Scientist: The target is a phage protein of the N4 Gp49/phage Sf6 gene 66 family, possibly just one domain of it: MKTLTKTYLENLIEKSEYIRHENSTLTICVLTLKSGFVVTGESACISPENFDAQIGREIAYNNAFEKLWQLEGYRQKALGQP

The starting design is a 94-residue minibinder: NKGMNLTPAELAANQEALKNEMQQMYYYLKRDLKETGNEKKARKNFKDIKKETLALLESLGISEDDAYAQRLKAKTARLFAELLEEHEEEKAAQ

A model of the two together, with the target as the first chain:
């Protein structure tokens, strides 16, 4: 079993892809894990005038990445439990 | 306009909007601090985030006592504290 750290979880990711929904503030991050499992995260803002593409990508990535804490935590517990 | 009058579905949708807007405000603060190094401005911007969050709760009809809103506020405060710690560590490494 491995200690859950940000660096450990980052190493589970094979690739990160970003999708902008046309003329909206929606950005979707798609994380493909080395296992082939896929998680997503998204970002949006209420005011289009406040939209920033880099901020949108960072938020979407973080929201997808946060799912990895729970997924890997569960996986390690399930494998370590009798 | 009050949390007590929202249906469960309306409350959930407005809670998601709250999360989105708080994340936007926090990430703009984070980028500004990284670009300028101006800790005093970052602290002022965080105070502004807290004020804007209260206004947003009112506009979305979410009670200040809403458990999800409280968790978002606590998480944002924790993220800001961590951001300041990282900033100080980066300065010490220069």
């Amino acid at each position: 079993m491995k200690t859950l750290t940000k660096t450990y979880l980052e190493n589970l990711i094979e690739k990160s892809e970003y999708i902008r929904h046309e003329n909206s503030t929606l950005t979707i991050c798609v994380l493909t894990l080395k296992s082939g499992f896929v998680v997503t995260g998204e970002s949006a803002c209420i005011s289009p005038e406040n939209f920033d593409a880099q901020i949108g990508r960072e938020i979407a990535y973080n929201n997808a990445f946060e799912k990895l804490w729970q997924l890997e935590g569960y996986r390690q517990k399930a494998l370590g439990q009798p | 306009n009050k949390g007590m009058n929202l249906t469960p579905a309306e409350l959930a949708a407005n809670q998601e909007a709250l999360k989105n807007e708080m994340q936007q405000m926090y990430y703009y603060l984070k980028r500004d601090l990284k670009e300028t190094g101006n800790e005093k401005k970052a602290r002022k911007n965080f105070k502004d985030i807290k004020k804007e969050t209260l206004a947003l709760l009112e506009s979305l009809g979410i009670s200040e006592d809403d458990a999800y809103a409280q968790r978002l506020k606590a998480k944002t405060a924790r993220l800001f504290a961590e951001l300041l710690e990282e900033h100080e560590e980066e300065k010490a490494a220069q």

How does it sit on the target?

Colleague: The structures and the effects on binding all come from computation, with no experiment behind them. The binder leans on the target mainly with helix 1. Its N20 rests on target A44, while its E21, Q24 and Y28 hydrogen-bond to the target backbone at I46, A44 and N50, respectively. Binder Q23 lies against target I59 and bonds to N63, and binder Y27 covers target I55, E58 and I59. Salt bridges join binder R31 to target D52, and binder K75, in helix 3, to target E66.

Scientist: Taking that as the parent sequence, what does E21K+L56E do?

Colleague: It makes a far poorer predicted binder, with no reliable placement on the target. Binder L56, in helix 2, has no stable contact to lose, whereas E21 bonds to the backbone of target I46. Lysine cannot accept a hydrogen bond as glutamate does, which may matter, although burdening helix 2 with a charge could also contribute.

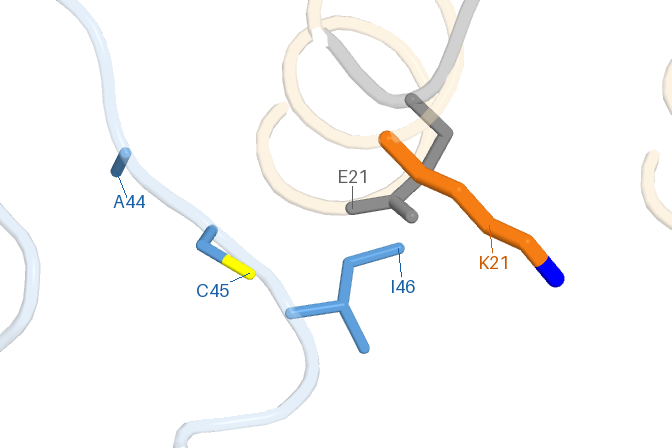
E21K is shown near target A44, C45 and I46, with the old side chain gray, the new one orange and target residues blue. Dashes in these pictures mark polar contacts in a single prediction; the text counts only contacts that most of the models share.

Scientist: What about N20D+Q24L+R31M?

Colleague: That design is predicted to bind much more weakly, and its position is uncertain. Leucine cannot make binder Q24's bond to target A44, methionine cannot keep the salt bridge to target D52, and aspartate puts a charge beside target A44. Any of these could be responsible.

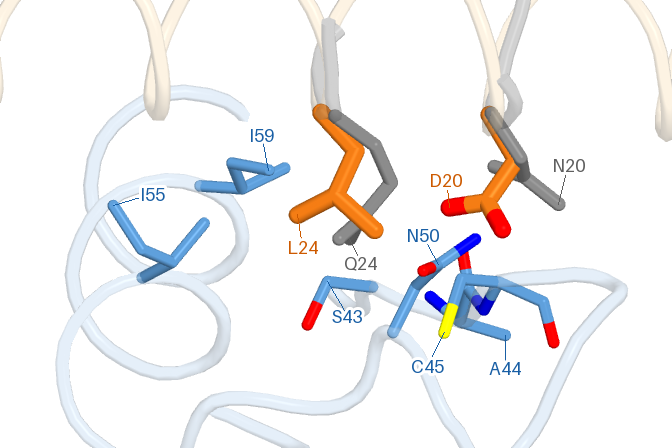
Q24L and N20D are shown with target S43, A44, C45, N50, I55 and I59.

Scientist: And N20L+Y27G?

Colleague: This is a better predicted binder and becomes the parent sequence. Where binder N20 meets only target A44, leucine extends along E42, S43 and A44. Glycine gives up the tyrosine's packing and just grazes target I55, while binder Q24 gains a bond to the backbone of target N50. Broader nonpolar contact at the target's strand may help, as may removing a bulky ring, but the effects aren't separated.

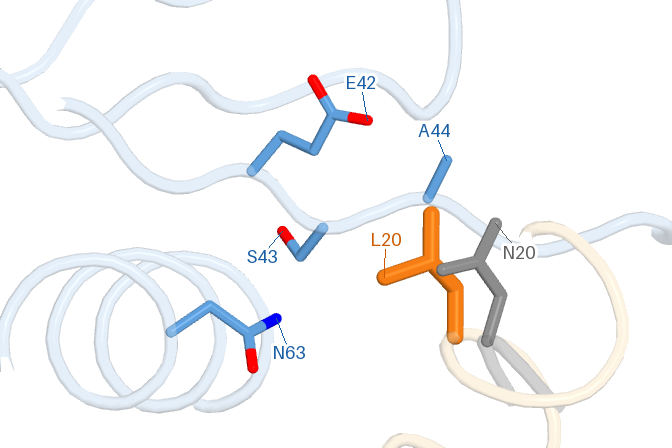
N20L is shown with target E42, S43, A44 and N63.

Scientist: How does Q23L+Y28H+L56R fare?

Colleague: It is predicted to destabilize the complex greatly, leaving no trustworthy arrangement. Leucine cannot supply binder Q23's hydrogen bond to target N63. Histidine shortens the ring lying against target N50, D52 and I55, and arginine introduces charge near the nonpolar target I46. The blame could be shared.

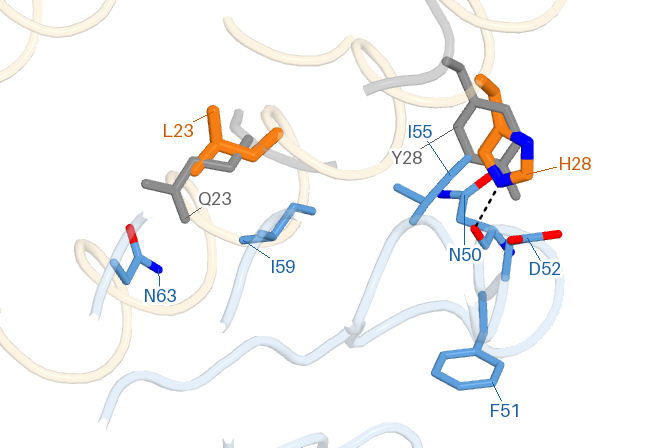
Y28H and Q23L are shown with target N50, D52, I55, I59 and N63.

Scientist: What happens with L20M+E21Q+Q24N?

Colleague: Predicted binding is much weaker, and no clear docking emerges. In the parent sequence, E21 and Q24 bond to the target backbone at I46 and N50. Such bonds are sensitive to charge and reach, so neutralizing one side chain and shortening the other might disrupt them. Methionine also changes the shape offered to the target's strand.

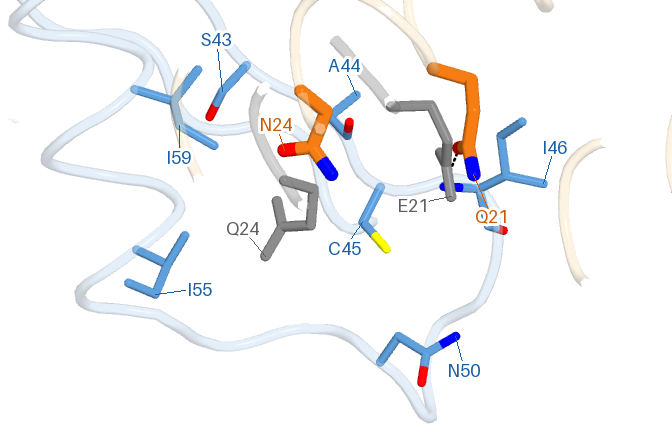
Q24N and E21Q are shown with target A44, C45, I46, N50 and I59.

Scientist: What does E16N do alone?

Colleague: The design is predicted to bind more tightly, so the swap is carried forward. Binder E16, in helix 1, holds a negative charge close to target E42. Asparagine is neutral and hydrogen-bonds to that glutamate, which probably turns a repulsion into an attraction.

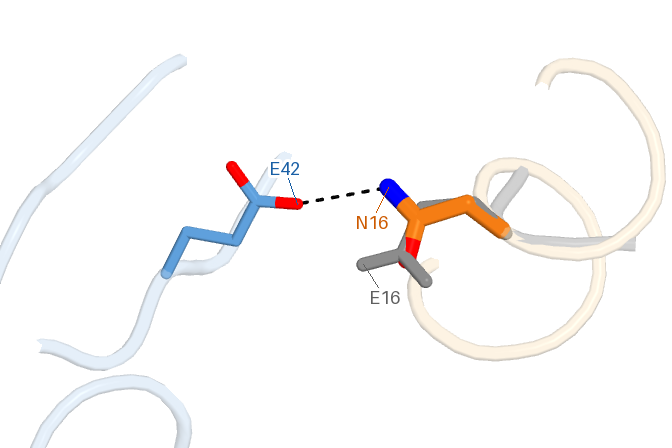
E16N is shown with target E42.

Scientist: How about E21D+G27P+Y28V?

Colleague: It is a much poorer predicted binder, without a dependable bound structure. Aspartate may fall short of the backbone of target I46, and valine cannot reproduce binder Y28's bonds to the backbone of target N50 and F51. Proline may also distort helix 1.

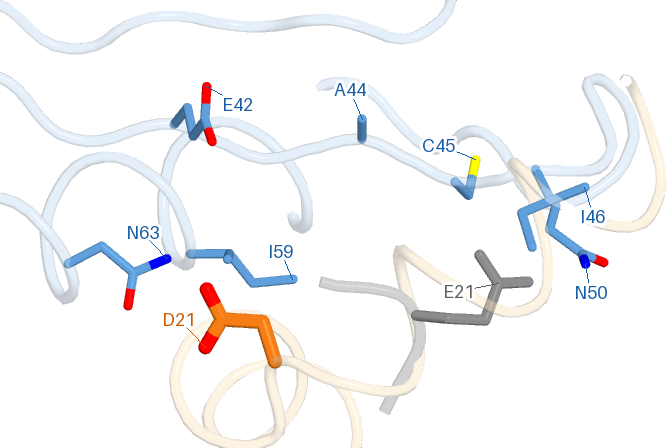
E21D is shown with target residues including A44, C45, I46 and N50.

Scientist: And E21M+Q23D?

Colleague: The pair is predicted to destabilize the complex severely, and the binder's placement is unresolved. Methionine lacks the carboxylate that bonds to target I46. Aspartate is shorter than binder Q23 and brings a charge toward target I59, so it plausibly suits that nonpolar surface less well.

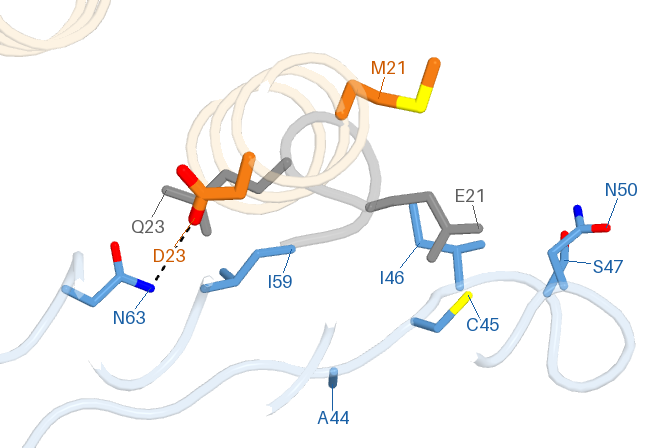
E21M and Q23D are shown with target C45, I46, I59 and N63.

Scientist: What comes of Q23M+Q24V+Y28Q?

Colleague: This design is expected to bind far more weakly, and it has no convincing fit. The swaps remove the binder amides that bond to target N63 and N50, along with the ring against target I55. Nonpolar replacements may be unable to satisfy those polar partners, though no single swap is isolated.

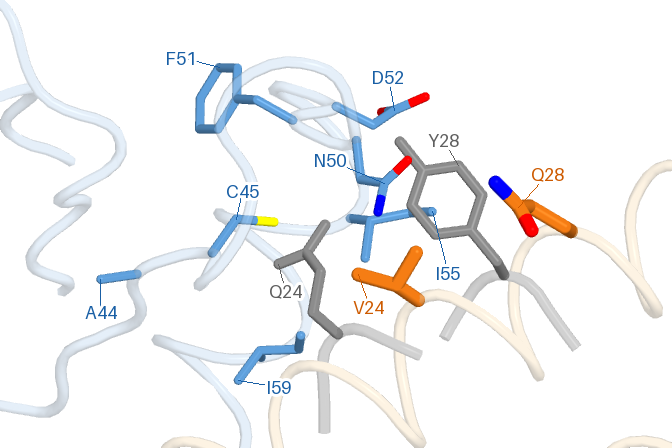
Q24V and Y28Q are shown with target C45, N50, F51, D52, I55 and I59.

Scientist: What about L20Q?

Colleague: It gives a poorer predicted binder. Glutamine keeps target A44 but drops leucine's contacts with E42 and S43. Binder A17 picks up target I46, yet binder N16 loses its bond to target E42, and binder Q24 and Y28 lose some packing. Leucine seems to help seat the surrounding helix.

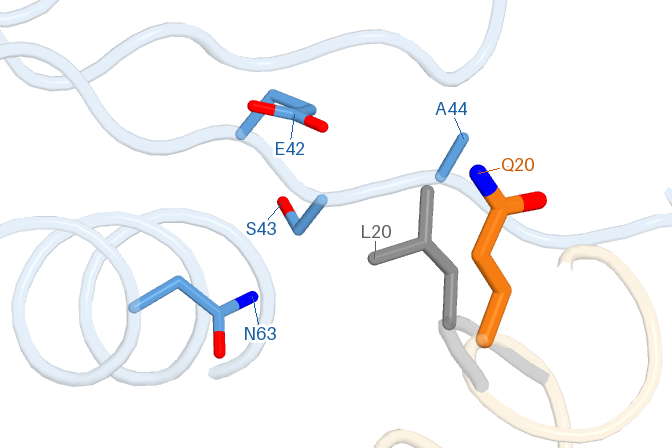
L20Q is shown with target E42, S43, A44 and N63.

Scientist: And L20I+R31L?

Colleague: Binding is predicted to be much weaker, with no reliable orientation. Leucine at binder position 31 cannot form the salt bridge to target D52, and isoleucine reshapes the side chain against target E42, S43 and A44. This design alone can't tell those effects apart.

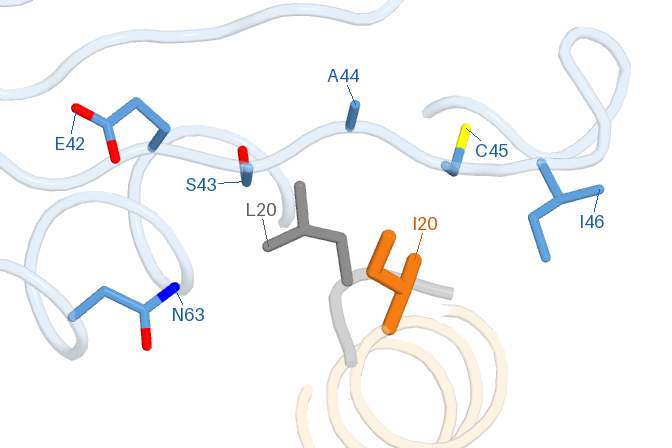
L20I is shown with target E42, S43, A44, C45, I46 and N63.

Scientist: Then what does L20I do by itself?

Colleague: It too is a far poorer predicted binder that cannot be placed with confidence, so the previous result needn't involve R31L. Isoleucine is about as hydrophobic as leucine but branches closer to the backbone. Shape therefore appears to matter against the target's strand.

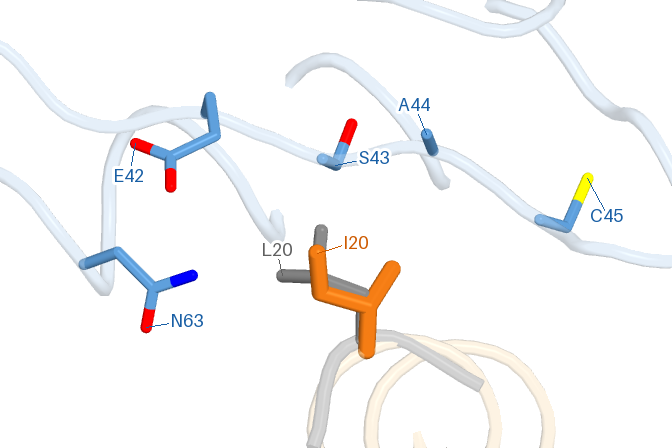
L20I is shown with target E42, S43, A44, C45 and N63.

Scientist: How does R31K+K75S turn out?

Colleague: It is predicted to destabilize the complex substantially. Lysine keeps arginine's salt bridge to target D52 and its packing against I55, while serine loses only a glancing contact with target E66. Binder E21 even gains a bond to target N50. The contacts don't explain this result.

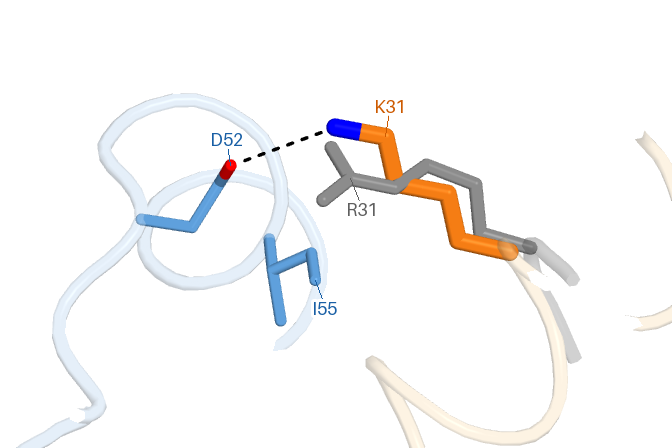
R31K is shown with target D52 and I55.

Scientist: What happens with Q24Y+Y28H+A67P?

Colleague: Together they are predicted to stabilize the complex, and this becomes the parent sequence. Binder Q24 touches target C45 and I59 and bonds to the N50 backbone. Tyrosine keeps that packing, adds target S43, A44, F51, I55 and G56, and bonds instead to the backbone of D52 and G56. Binder H28 retains the bond to target N50 and contact with I55, but covers less than Y28. Binder position 67, in helix 3, has no lasting target contact either way. A ring filling the space between the target's loop and helix is the likeliest benefit, though the swaps come as a set.

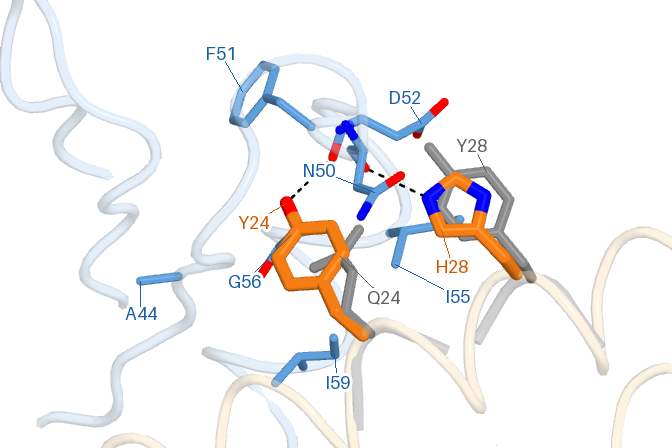
Q24Y and Y28H are shown with target A44, N50, F51, D52, I55, G56 and I59.

Scientist: What does E21Y do from there?

Colleague: The design is predicted to bind much more weakly. Glutamate lies against target C45 and I46 and bonds to the I46 backbone, whereas tyrosine only brushes I46. Binder N16 and L20 also lose target E42, and binder Y24 loses target S43. The glutamate appears to anchor the helix in a way the ring cannot.

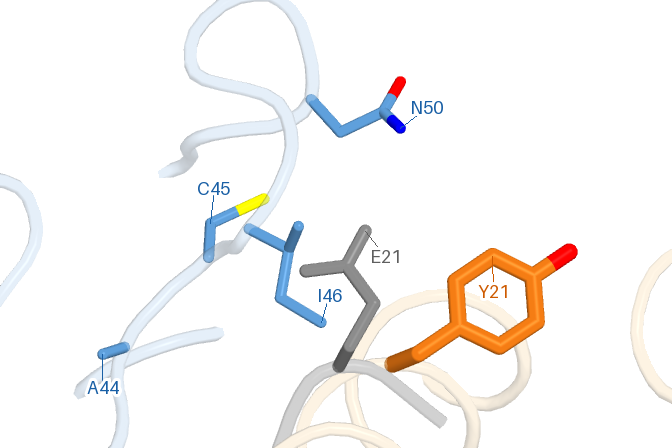
E21Y is shown with target A44, C45, I46 and N50.

Scientist: And Y24W?

Colleague: That is a far poorer predicted binder. Tryptophan touches the same target residues, but bonds to the backbone at N50 in place of D52 and G56. Binder L20 comes away from target S43 and A44, and binder E21 from target C45. The larger ring, lacking tyrosine's hydroxyl, probably fits at its neighbors' expense.

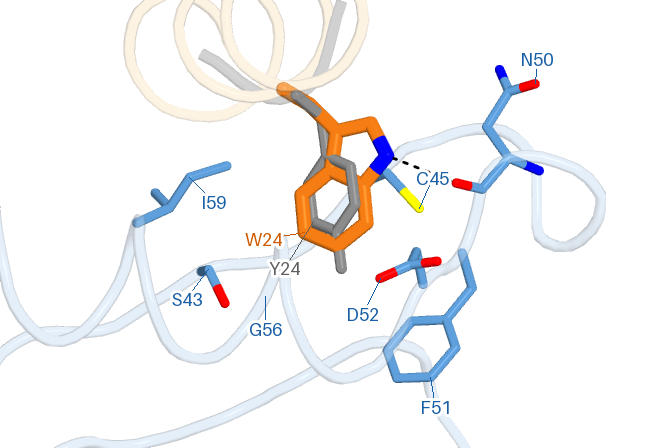
Y24W is shown with target S43, C45, N50, F51, D52, G56 and I59.

Scientist: How about K19R+Q23N+Y24H?

Colleague: The combination is predicted to destabilize the complex greatly. Histidine loses target F51 and the bonds to D52 and G56, bonding to the A44 backbone instead. Binder N23 keeps target I59 but misses N63. In helix 1, where K19 only skims target N63, arginine bonds to it and forms a salt bridge with target E42. Binder A17, E21 and L60 gain contacts too, but these additions apparently don't offset the losses.

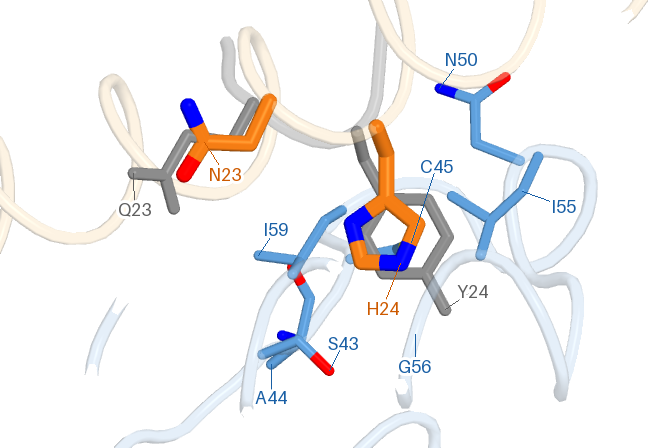
Y24H and Q23N are shown with target S43, A44, C45, I55, G56 and I59.

Scientist: And K19R+Q23N+H28W?

Colleague: It is predicted to bind more weakly, though the drop is smaller. Binder R19 again pairs with target E42, N23 now keeps the bond to target N63, and tryptophan adds packing against target N50 and D52. However, binder N16 loses target E42, perhaps through competition with arginine, and binder L20 loses target S43. Keeping Y24 may soften the loss, but H28W also differs between these designs.

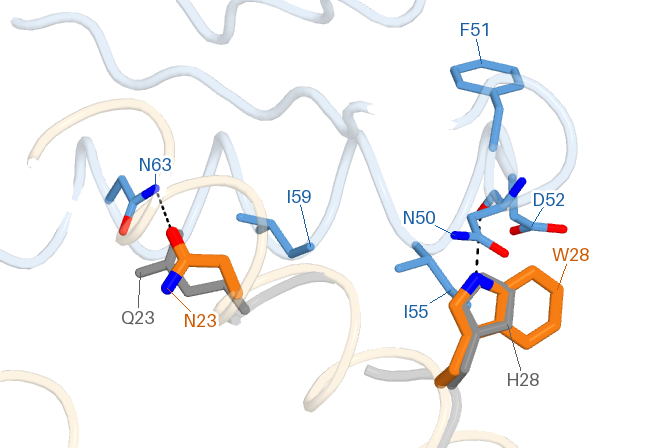
H28W and Q23N are shown with target N50, F51, D52, I55, I59 and N63.

Scientist: Which design comes out best overall?

Colleague: The one carrying E16N+N20L+Q24Y+Y27G+Y28H+A67P, a far better predicted binder than the start, with a confidently modelled interface: NKGMNLTPAELAANQNALKLEMQYMYGHLKRDLKETGNEKKARKNFKDIKKETLALLESLGISEDDPYAQRLKAKTARLFAELLEEHEEEKAAQ

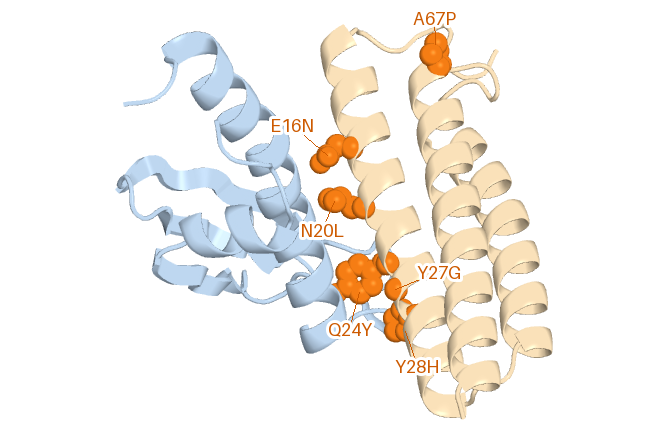
The whole final complex is shown with the target pale blue, the binder pale orange and side chains that differ from the start as orange spheres.

Scientist: So what does this target want from a binder?

Colleague: The predictions favor a helix that combines close packing with hydrogen bonds to the target's backbone. At binder position 24 they favor tyrosine, with its ring between the target's loop and helix and its hydroxyl reaching D52 and G56. They prefer leucine at 20 against the target's strand, glutamate at 21 for the backbone of target I46, and a neutral hydrogen-bond donor at 16 beside target E42.

Binder Q23, H28 and R31 complete the interface, offering an amide to target N63, a polar ring to N50 and a positive charge to D52. The evidence for these is less direct, as it is for binder G27 and P67, because those positions change only alongside others.

The predictions argue against a negative charge at binder position 16, isoleucine or glutamine at 20, tyrosine at 21 and tryptophan at 24. Every design that replaces E21 is a much poorer predicted binder, and extra contacts at the edges don't appear to make up for disturbing binder positions 20, 21 and 24.